Student: The target is transcription elongation factor GreA from Polaromonas naphthalenivorans.

Target sequence: MATLPITKRGAEKLKAELHNLKTVQRPWVINAISEARAQGDLSENAEYEVAKDRQGFIEGRIQEIEGKLSAAQVIDPTTFETGTRVVFGSTVKLEDEATGDSVTYQIVGEDEADIKLGLVNIGSPIARALIGKDEGDSAEVQAPGGIRRYEIVTVLYI

Starting minibinder: QPLSPEEREFRMGWLKAWVKKMEKRMRRGEATVEEALAMIEPRFNEEEMAMAREALEAFRAEQQ

In silico complex, binder last:
């Protein structure tokens, strides 16, 4: 039975989403369905159909989150021993060696990845190139437009 | 407290469908704008209620 890593913050975020789905969204859509039926004509009931579609989404998402949480290995980077090695959960400041541009990523589980927020999937090319390296090391990453070289400027466990 | 984009889209879609149903009832003289808004007020936020009111009031004005 395979377990997948997720950060403590990511697990808490999934649990909060699950709680909201069960206590807010599911009841809301159940009431919307009931109200649509009470006022609806069987031949035309667009609000009923919209609510039924939403109910299916909500129930599917609940099942998905419960499955992810039951299979998860929760990892809290704030409990790591002090160090400079890039491991799962590390926050890494990178500098592009050609341009000098900086970017900061946190290496996270697949289920919490969001590049817009700087959360990169442990399985991604950039995370694979970084894992096992230390502050001051270079990493080569296959990216759109070719191979990029980054210096690992800072590693934080936060 | 903030609605996700998906929640907002869903709720607006439901509300628009409900408003069209209420317009049919208003045309038949079976509901007023105030009665229709009162039915949904507990479940919708101020922005959503403002949209529903605007649509129903515009429909009423078109009926004379």
């Amino acid at each position: 039975m395979a377990t997948l890593p997720i950060t403590k913050r990511g697990a808490e975020k999934l649990k909060a989403e699950l709680h909201n789905l069960k206590t807010v969204q599911r009841p809301w859509v159940i009431n919307a369905i009931s109200e649509a039926r009470a006022q609806g004509d069987l031949s035309e009931n667009a609000e009923y159909e919209v609510a039924k579609d939403r109910q299916g989404f909500i129930e599917g998402r609940i099942q998905e989150i419960e499955g992810k949480l039951s299979a998860a290995q929760v990892i809290d980077p704030t409990t790591f021993e002090t160090g400079t090695r890039v491991v799962f959960g590390s926050t890494v400041k990178l500098e592009d060696e050609a341009t000098g541009d900086s970017v900061t990523y946190q290496i996270v589980g697949e289920d919490e990845a969001d590049i817009k927020l700087g959360l990169v999937n442990i399985g991604s090319p950039i995370a694979r190139a970084l894992i096992g390296k230390d502050e001051g090391d270079s990493a080569e990453v296959q990216a759109p437009g070719g191979i990029r070289r980054y210096e690992i400027v800072t590693v934080l466990y936060i | 407290q903030p609605l996700s984009p998906e929640e907002r889209e869903f709720r607006m879609g439901w509300l628009k469908a409900w408003v069209k149903k209420m317009e049919k009832r208003m045309r038949r003289g079976e509901a007023t704008v105030e009665e229709a808004l009162a039915m949904i007020e507990p479940r919708f936020n101020e922005e959503e209620m403002a949209m529903a009111r605007e649509a129903l009031e515009a429909f009423r004005a078109e009926q004379q």

All structures here are modeled, so every effect on binding is a prediction rather than a measurement.

Which way do the binder mutations E6->R, A17->M and I40->Q together shift affinity?

Tutor: Downward, by prediction. Binder A17 sits against target A46 and E47, E6 grazes target R54, and I40 has no steady contact. Methionine may crowd its neighbors, but this design has no reliable pose, and no single mutation can be blamed. The starting design remains our template.

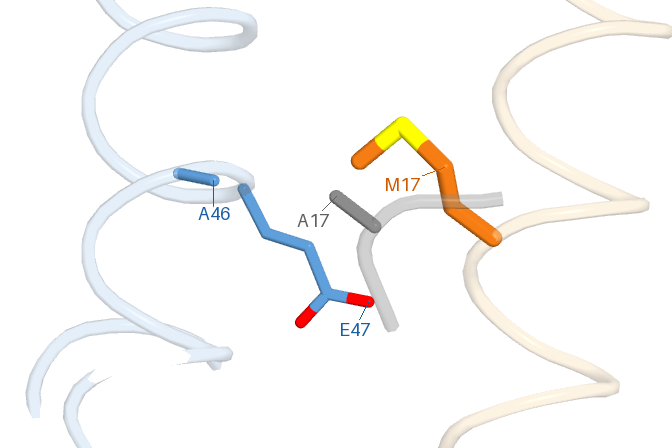
A17->M near target A46 and E47, with the old side chain gray, the new one orange and target residues blue. In every panel, a dashed line is a polar contact in that particular model; the text follows the consensus of the predictions, so the two can differ.

Student: Would K21->H make the binder better?

Tutor: Probably not; it is predicted to be worse. K21, on the binder's first helix, touches target Q39 and forms a salt bridge with E47. Histidine's rigid ring may suit this polar patch poorly, though the model cannot place the design confidently.

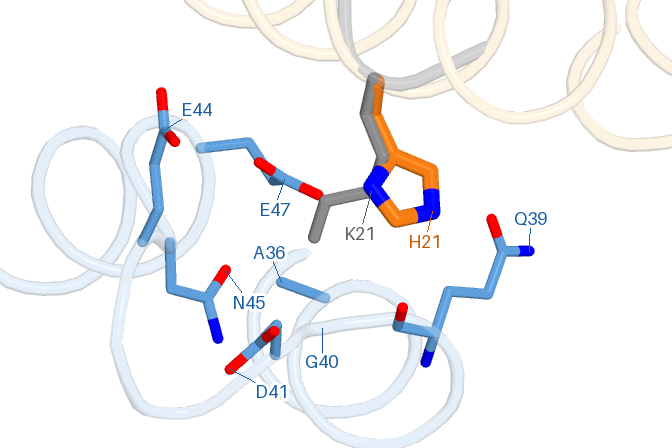
K21->H laid onto the template's pose, near target Q39, N45 and E47.

Student: Does R43->S give better affinity than the template has?

Tutor: No, poorer predicted affinity. R43, on the second helix, lies against target W28 and E35, and its backbone hydrogen-bonds to W28. Serine is probably too short to cover that surface, although its contacts are uncertain.

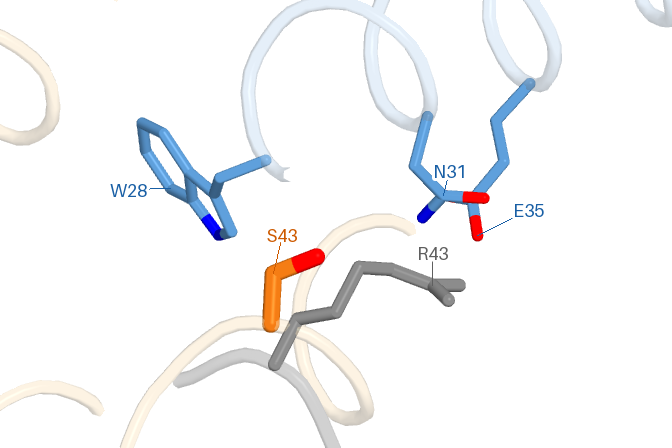
R43->S beside target W28, N31 and E35.

Student: How does M39->R alter the interaction?

Tutor: It enhances the modeled interaction. Methionine at this second-helix position only brushes target E35 and Q39, whereas arginine forms a salt bridge with E35. That charge pairing plausibly explains the gain, and this design becomes the template.

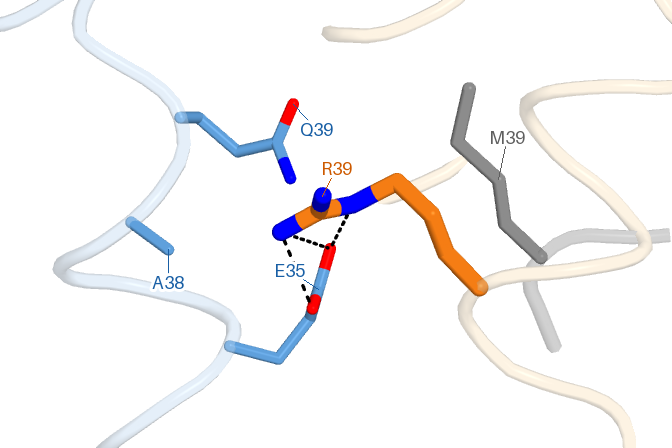
M39->R near target E35, A38 and Q39.

Student: Is the design with G13->K, K21->N and R25->K predicted to be the better binder?

Tutor: Yes, predicted better. K13 reaches target V50, where glycine has no steady contact. N21 trades lysine's contacts, including the salt bridge, for a hydrogen bond to target E47. K25 only skims target Q39, losing arginine's hydrogen bond. The credit cannot be divided, but a charge at position 21 appears dispensable. All three mutations join the template.

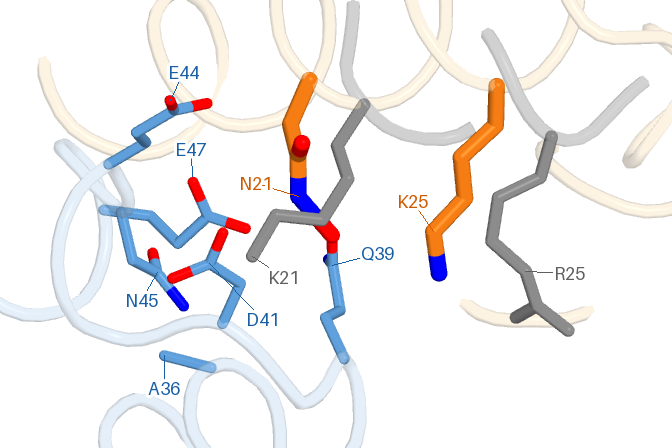
K21->N and R25->K near target Q39, N45 and E47.

Student: In which direction do K13->G, N21->K and R39->M move affinity?

Tutor: Downward; computed affinity drops. K21 regains its salt bridge with target E47 and hydrogen bond to N45, and binder W18 meets target Q39. However, G13 loses target V50, and M39 loses the salt bridge with target E35. The losses seem to outweigh the gains, so the template stands.

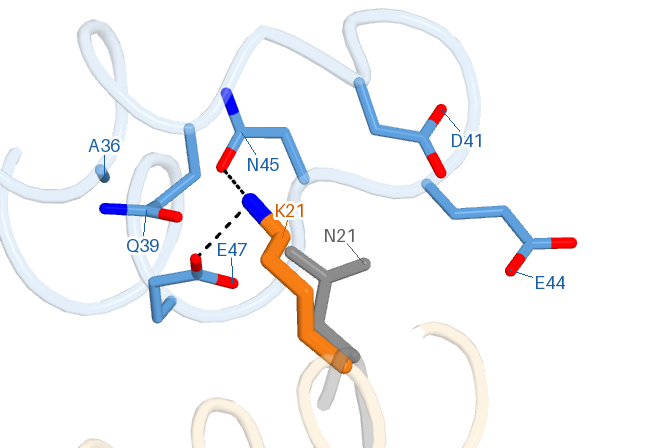
N21->K beside target Q39, N45 and E47.

Student: Would E7->I improve the binder?

Tutor: Probably not; it looks worse in the model. Both side chains rest against target Q25, and binder E6 even gains a salt bridge with target R54, so the contacts do not explain the decline.

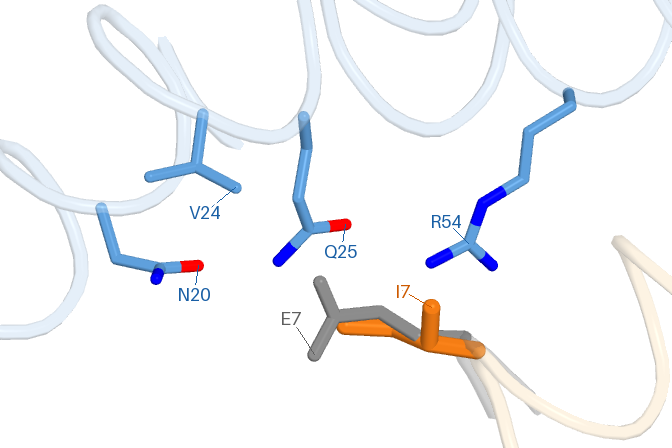
E7->I near target V24, Q25 and R54.

Student: Does R39->M alone beat the template's affinity?

Tutor: No, poorer affinity is expected. Methionine makes no steady contact, giving up the salt bridge with target E35. Binder R43 pairs with E35 instead, apparently without making up the difference. This single reversal supports keeping R39.

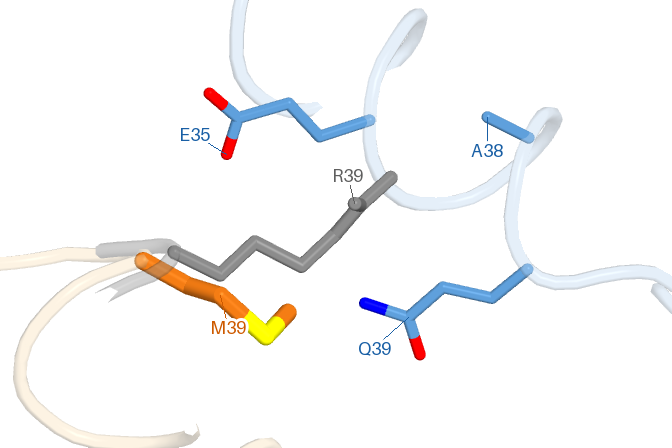
R39->M near target E35, A38 and Q39.

Student: What do F10->R, W14->L and E46->K do to the interaction?

Tutor: They greatly diminish the predicted interaction. In the template, F10 nestles against target W28, V50, A51 and R54, while W14 covers target A32, E35, E47 and A51. Binder E46, on the third helix, has no steady contact. Removing both aromatic rings is a likely cause, but no dependable pose emerges to check that.

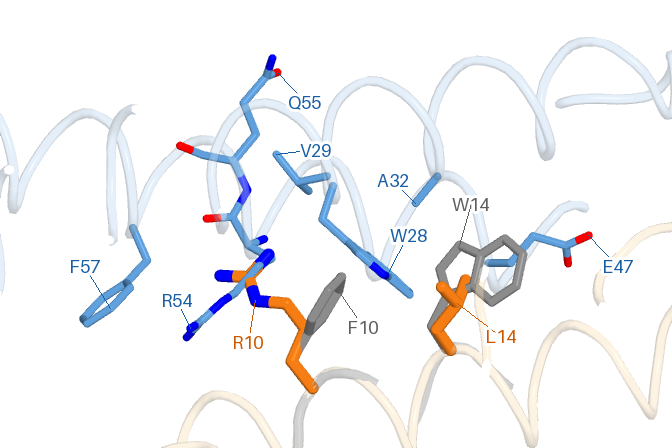
W14->L and F10->R laid onto the template's pose, near target W28, A32, E47 and R54.

Student: Is a design carrying E7->D, F10->I and F44->Y predicted to bind better?

Tutor: No, predicted far worse, with no trustworthy pose. Aspartate shortens the reach toward target Q25, isoleucine replaces a flat ring beside target W28, and tyrosine adds a hydroxyl to a binder loop residue that also touches W28. Any of these could contribute.

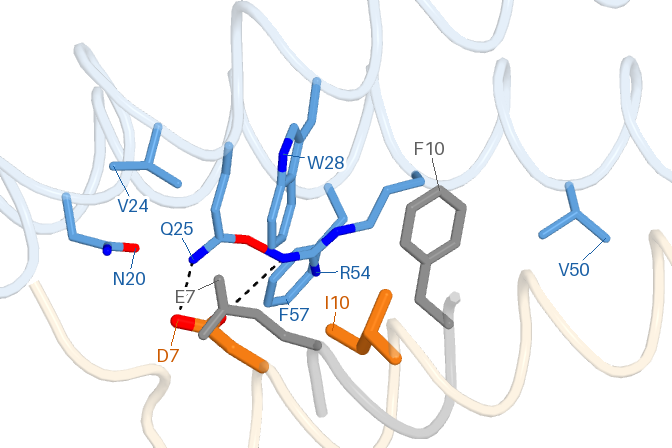
F10->I and E7->D near target Q25, W28, V50 and R54.

Student: Which way does R11->I shift affinity?

Tutor: Sharply downward, in the prediction. R11, on the first helix, lies against target W28. Arginine's long chain and flat, charged tip suit a tryptophan ring, which short, branched isoleucine probably cannot match. That is an inference, since the new contacts are unresolved.

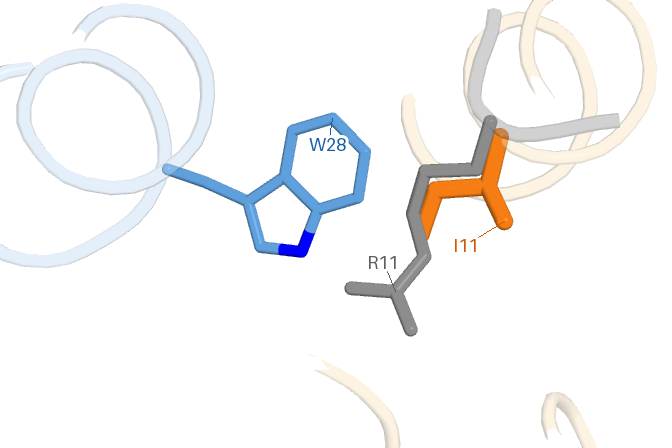
R11->I beside target W28.

Student: Would E7->K make a better binder?

Tutor: Probably not; the prediction is far worse. E7 touches target Q25, while the lysine design cannot be placed reliably. Repulsion from nearby target R54 is possible. Since neutral isoleucine also falls short, this position may favor glutamate's negative charge.

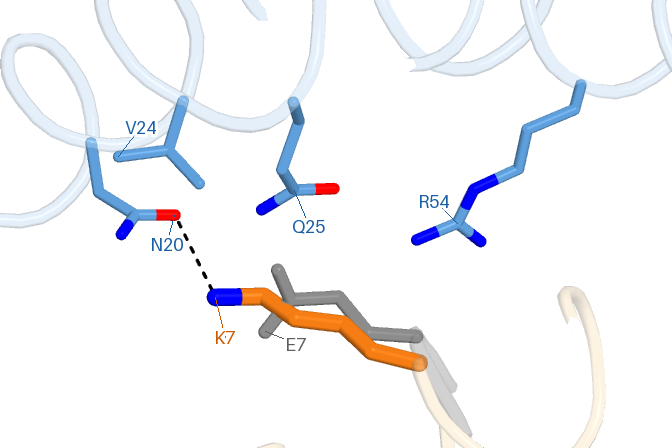
E7->K near target Q25 and R54.

Student: Does F10->D offer better affinity than the template?

Tutor: No, much poorer predicted affinity. Aspartate puts a small, charged group where phenylalanine covers target W28, V50, A51 and R54. The pose is uncertain, but lost nonpolar packing and the cost of burying a charge are plausible reasons. This time position 10 is tested alone.

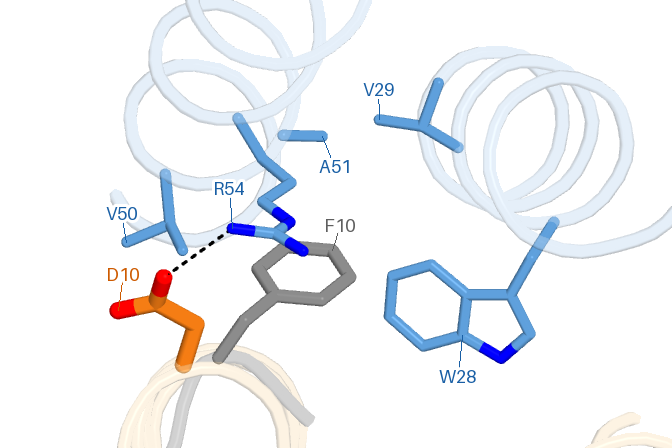
F10->D among target W28, V50, A51 and R54.

Student: How do Q1->L, F10->L and R39->L change the interaction?

Tutor: The computed interaction is greatly diminished, and no clear pose remains. Q1, at the binder's tip, only grazes target N20. The other mutations remove the ring beside target W28 and the charge that pairs with target E35. Earlier single mutations make both losses suspect, but their shares are unknown.

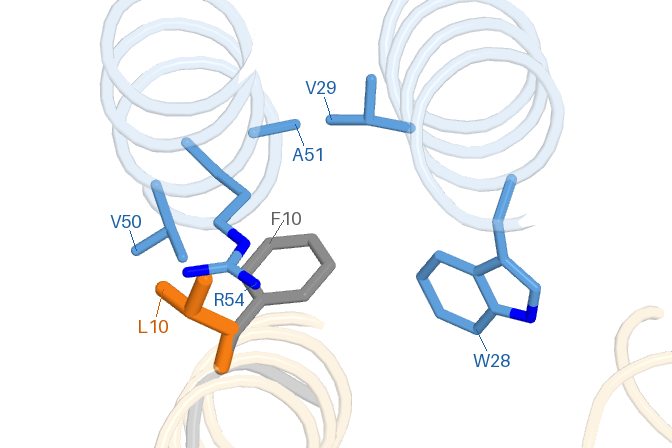
F10->L laid onto the template's pose, near target W28, V50 and R54.

Student: Is the W14->F design predicted to be the better binder?

Tutor: Yes, predicted far better. Phenylalanine keeps contact with target A32 and E47 and adds W28 and V50, while giving up E35, A51 and a hydrogen bond to E47's backbone. Elsewhere, binder E6 gains a salt bridge with target R54 and contact with F57, though binder F10 loses target A51 and binder A17 loses target E47. The smaller ring may seat the helix better on this nonpolar patch. This design becomes the template.

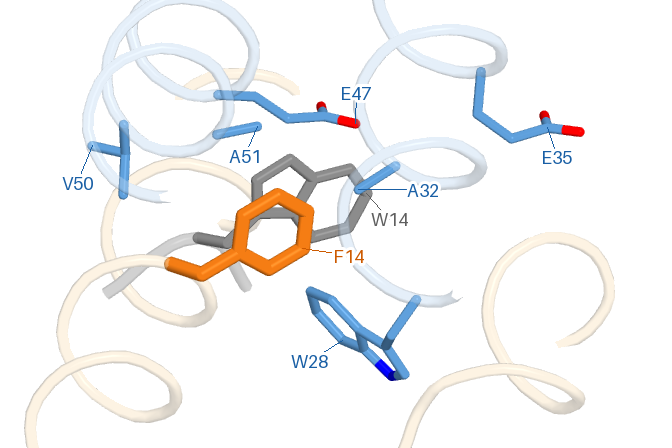
W14->F among target W28, A32, E47 and V50.

Student: Where do A17->Y, M22->S and R43->V take affinity?

Tutor: Steeply downward, by prediction. Tyrosine may be too bulky where A17 meets target A46, and valine lacks R43's reach across target W28, A32 and E35. M22 only brushes target Q39 and E47. With combined mutations and no credible pose, the cause stays open.

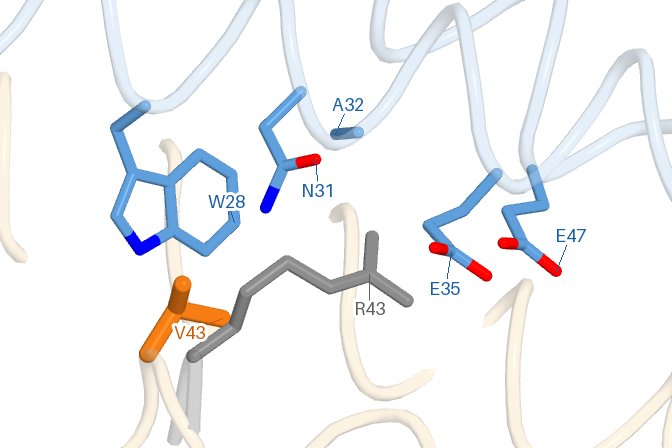
R43->V laid onto the template's pose, near target W28, A32 and E35.

Student: Which design is best overall?

Tutor: The one carrying G13->K, W14->F, K21->N, R25->K and M39->R. It is predicted to bind far better than the start, with a confidently modeled interface.

Final sequence: QPLSPEEREFRMKFLKAWVKNMEKKMRRGEATVEEALARIEPRFNEEEMAMAREALEAFRAEQQ

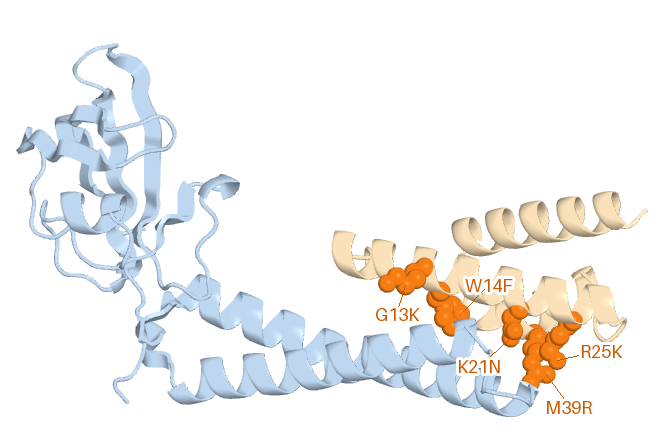
The final complex, with the target pale blue, the binder pale orange and side chains that differ from the start as orange spheres.

Student: What does this target want from a binder?

Tutor: The predictions favor phenylalanines at binder positions 10 and 14 against target W28 and V50, with the long arginines R11 and R43 also contacting W28. Around that core, they favor complementary polar groups: R39 for target E35 and E7 for target Q25. E6 pairing with target R54, N21 bonding to target Q39 and E47, K13 on target V50 and small A17 on target A46 also feature, though their individual benefits are not isolated.

They disfavor aspartate at position 10, isoleucine or lysine at 7, histidine at 21, shorter side chains at 11 or 43, and losing the positive charge at 39. Every design that drops the ring at position 10 fares far worse, yet bigger is not always better: at 14, the predictions strongly prefer phenylalanine to tryptophan.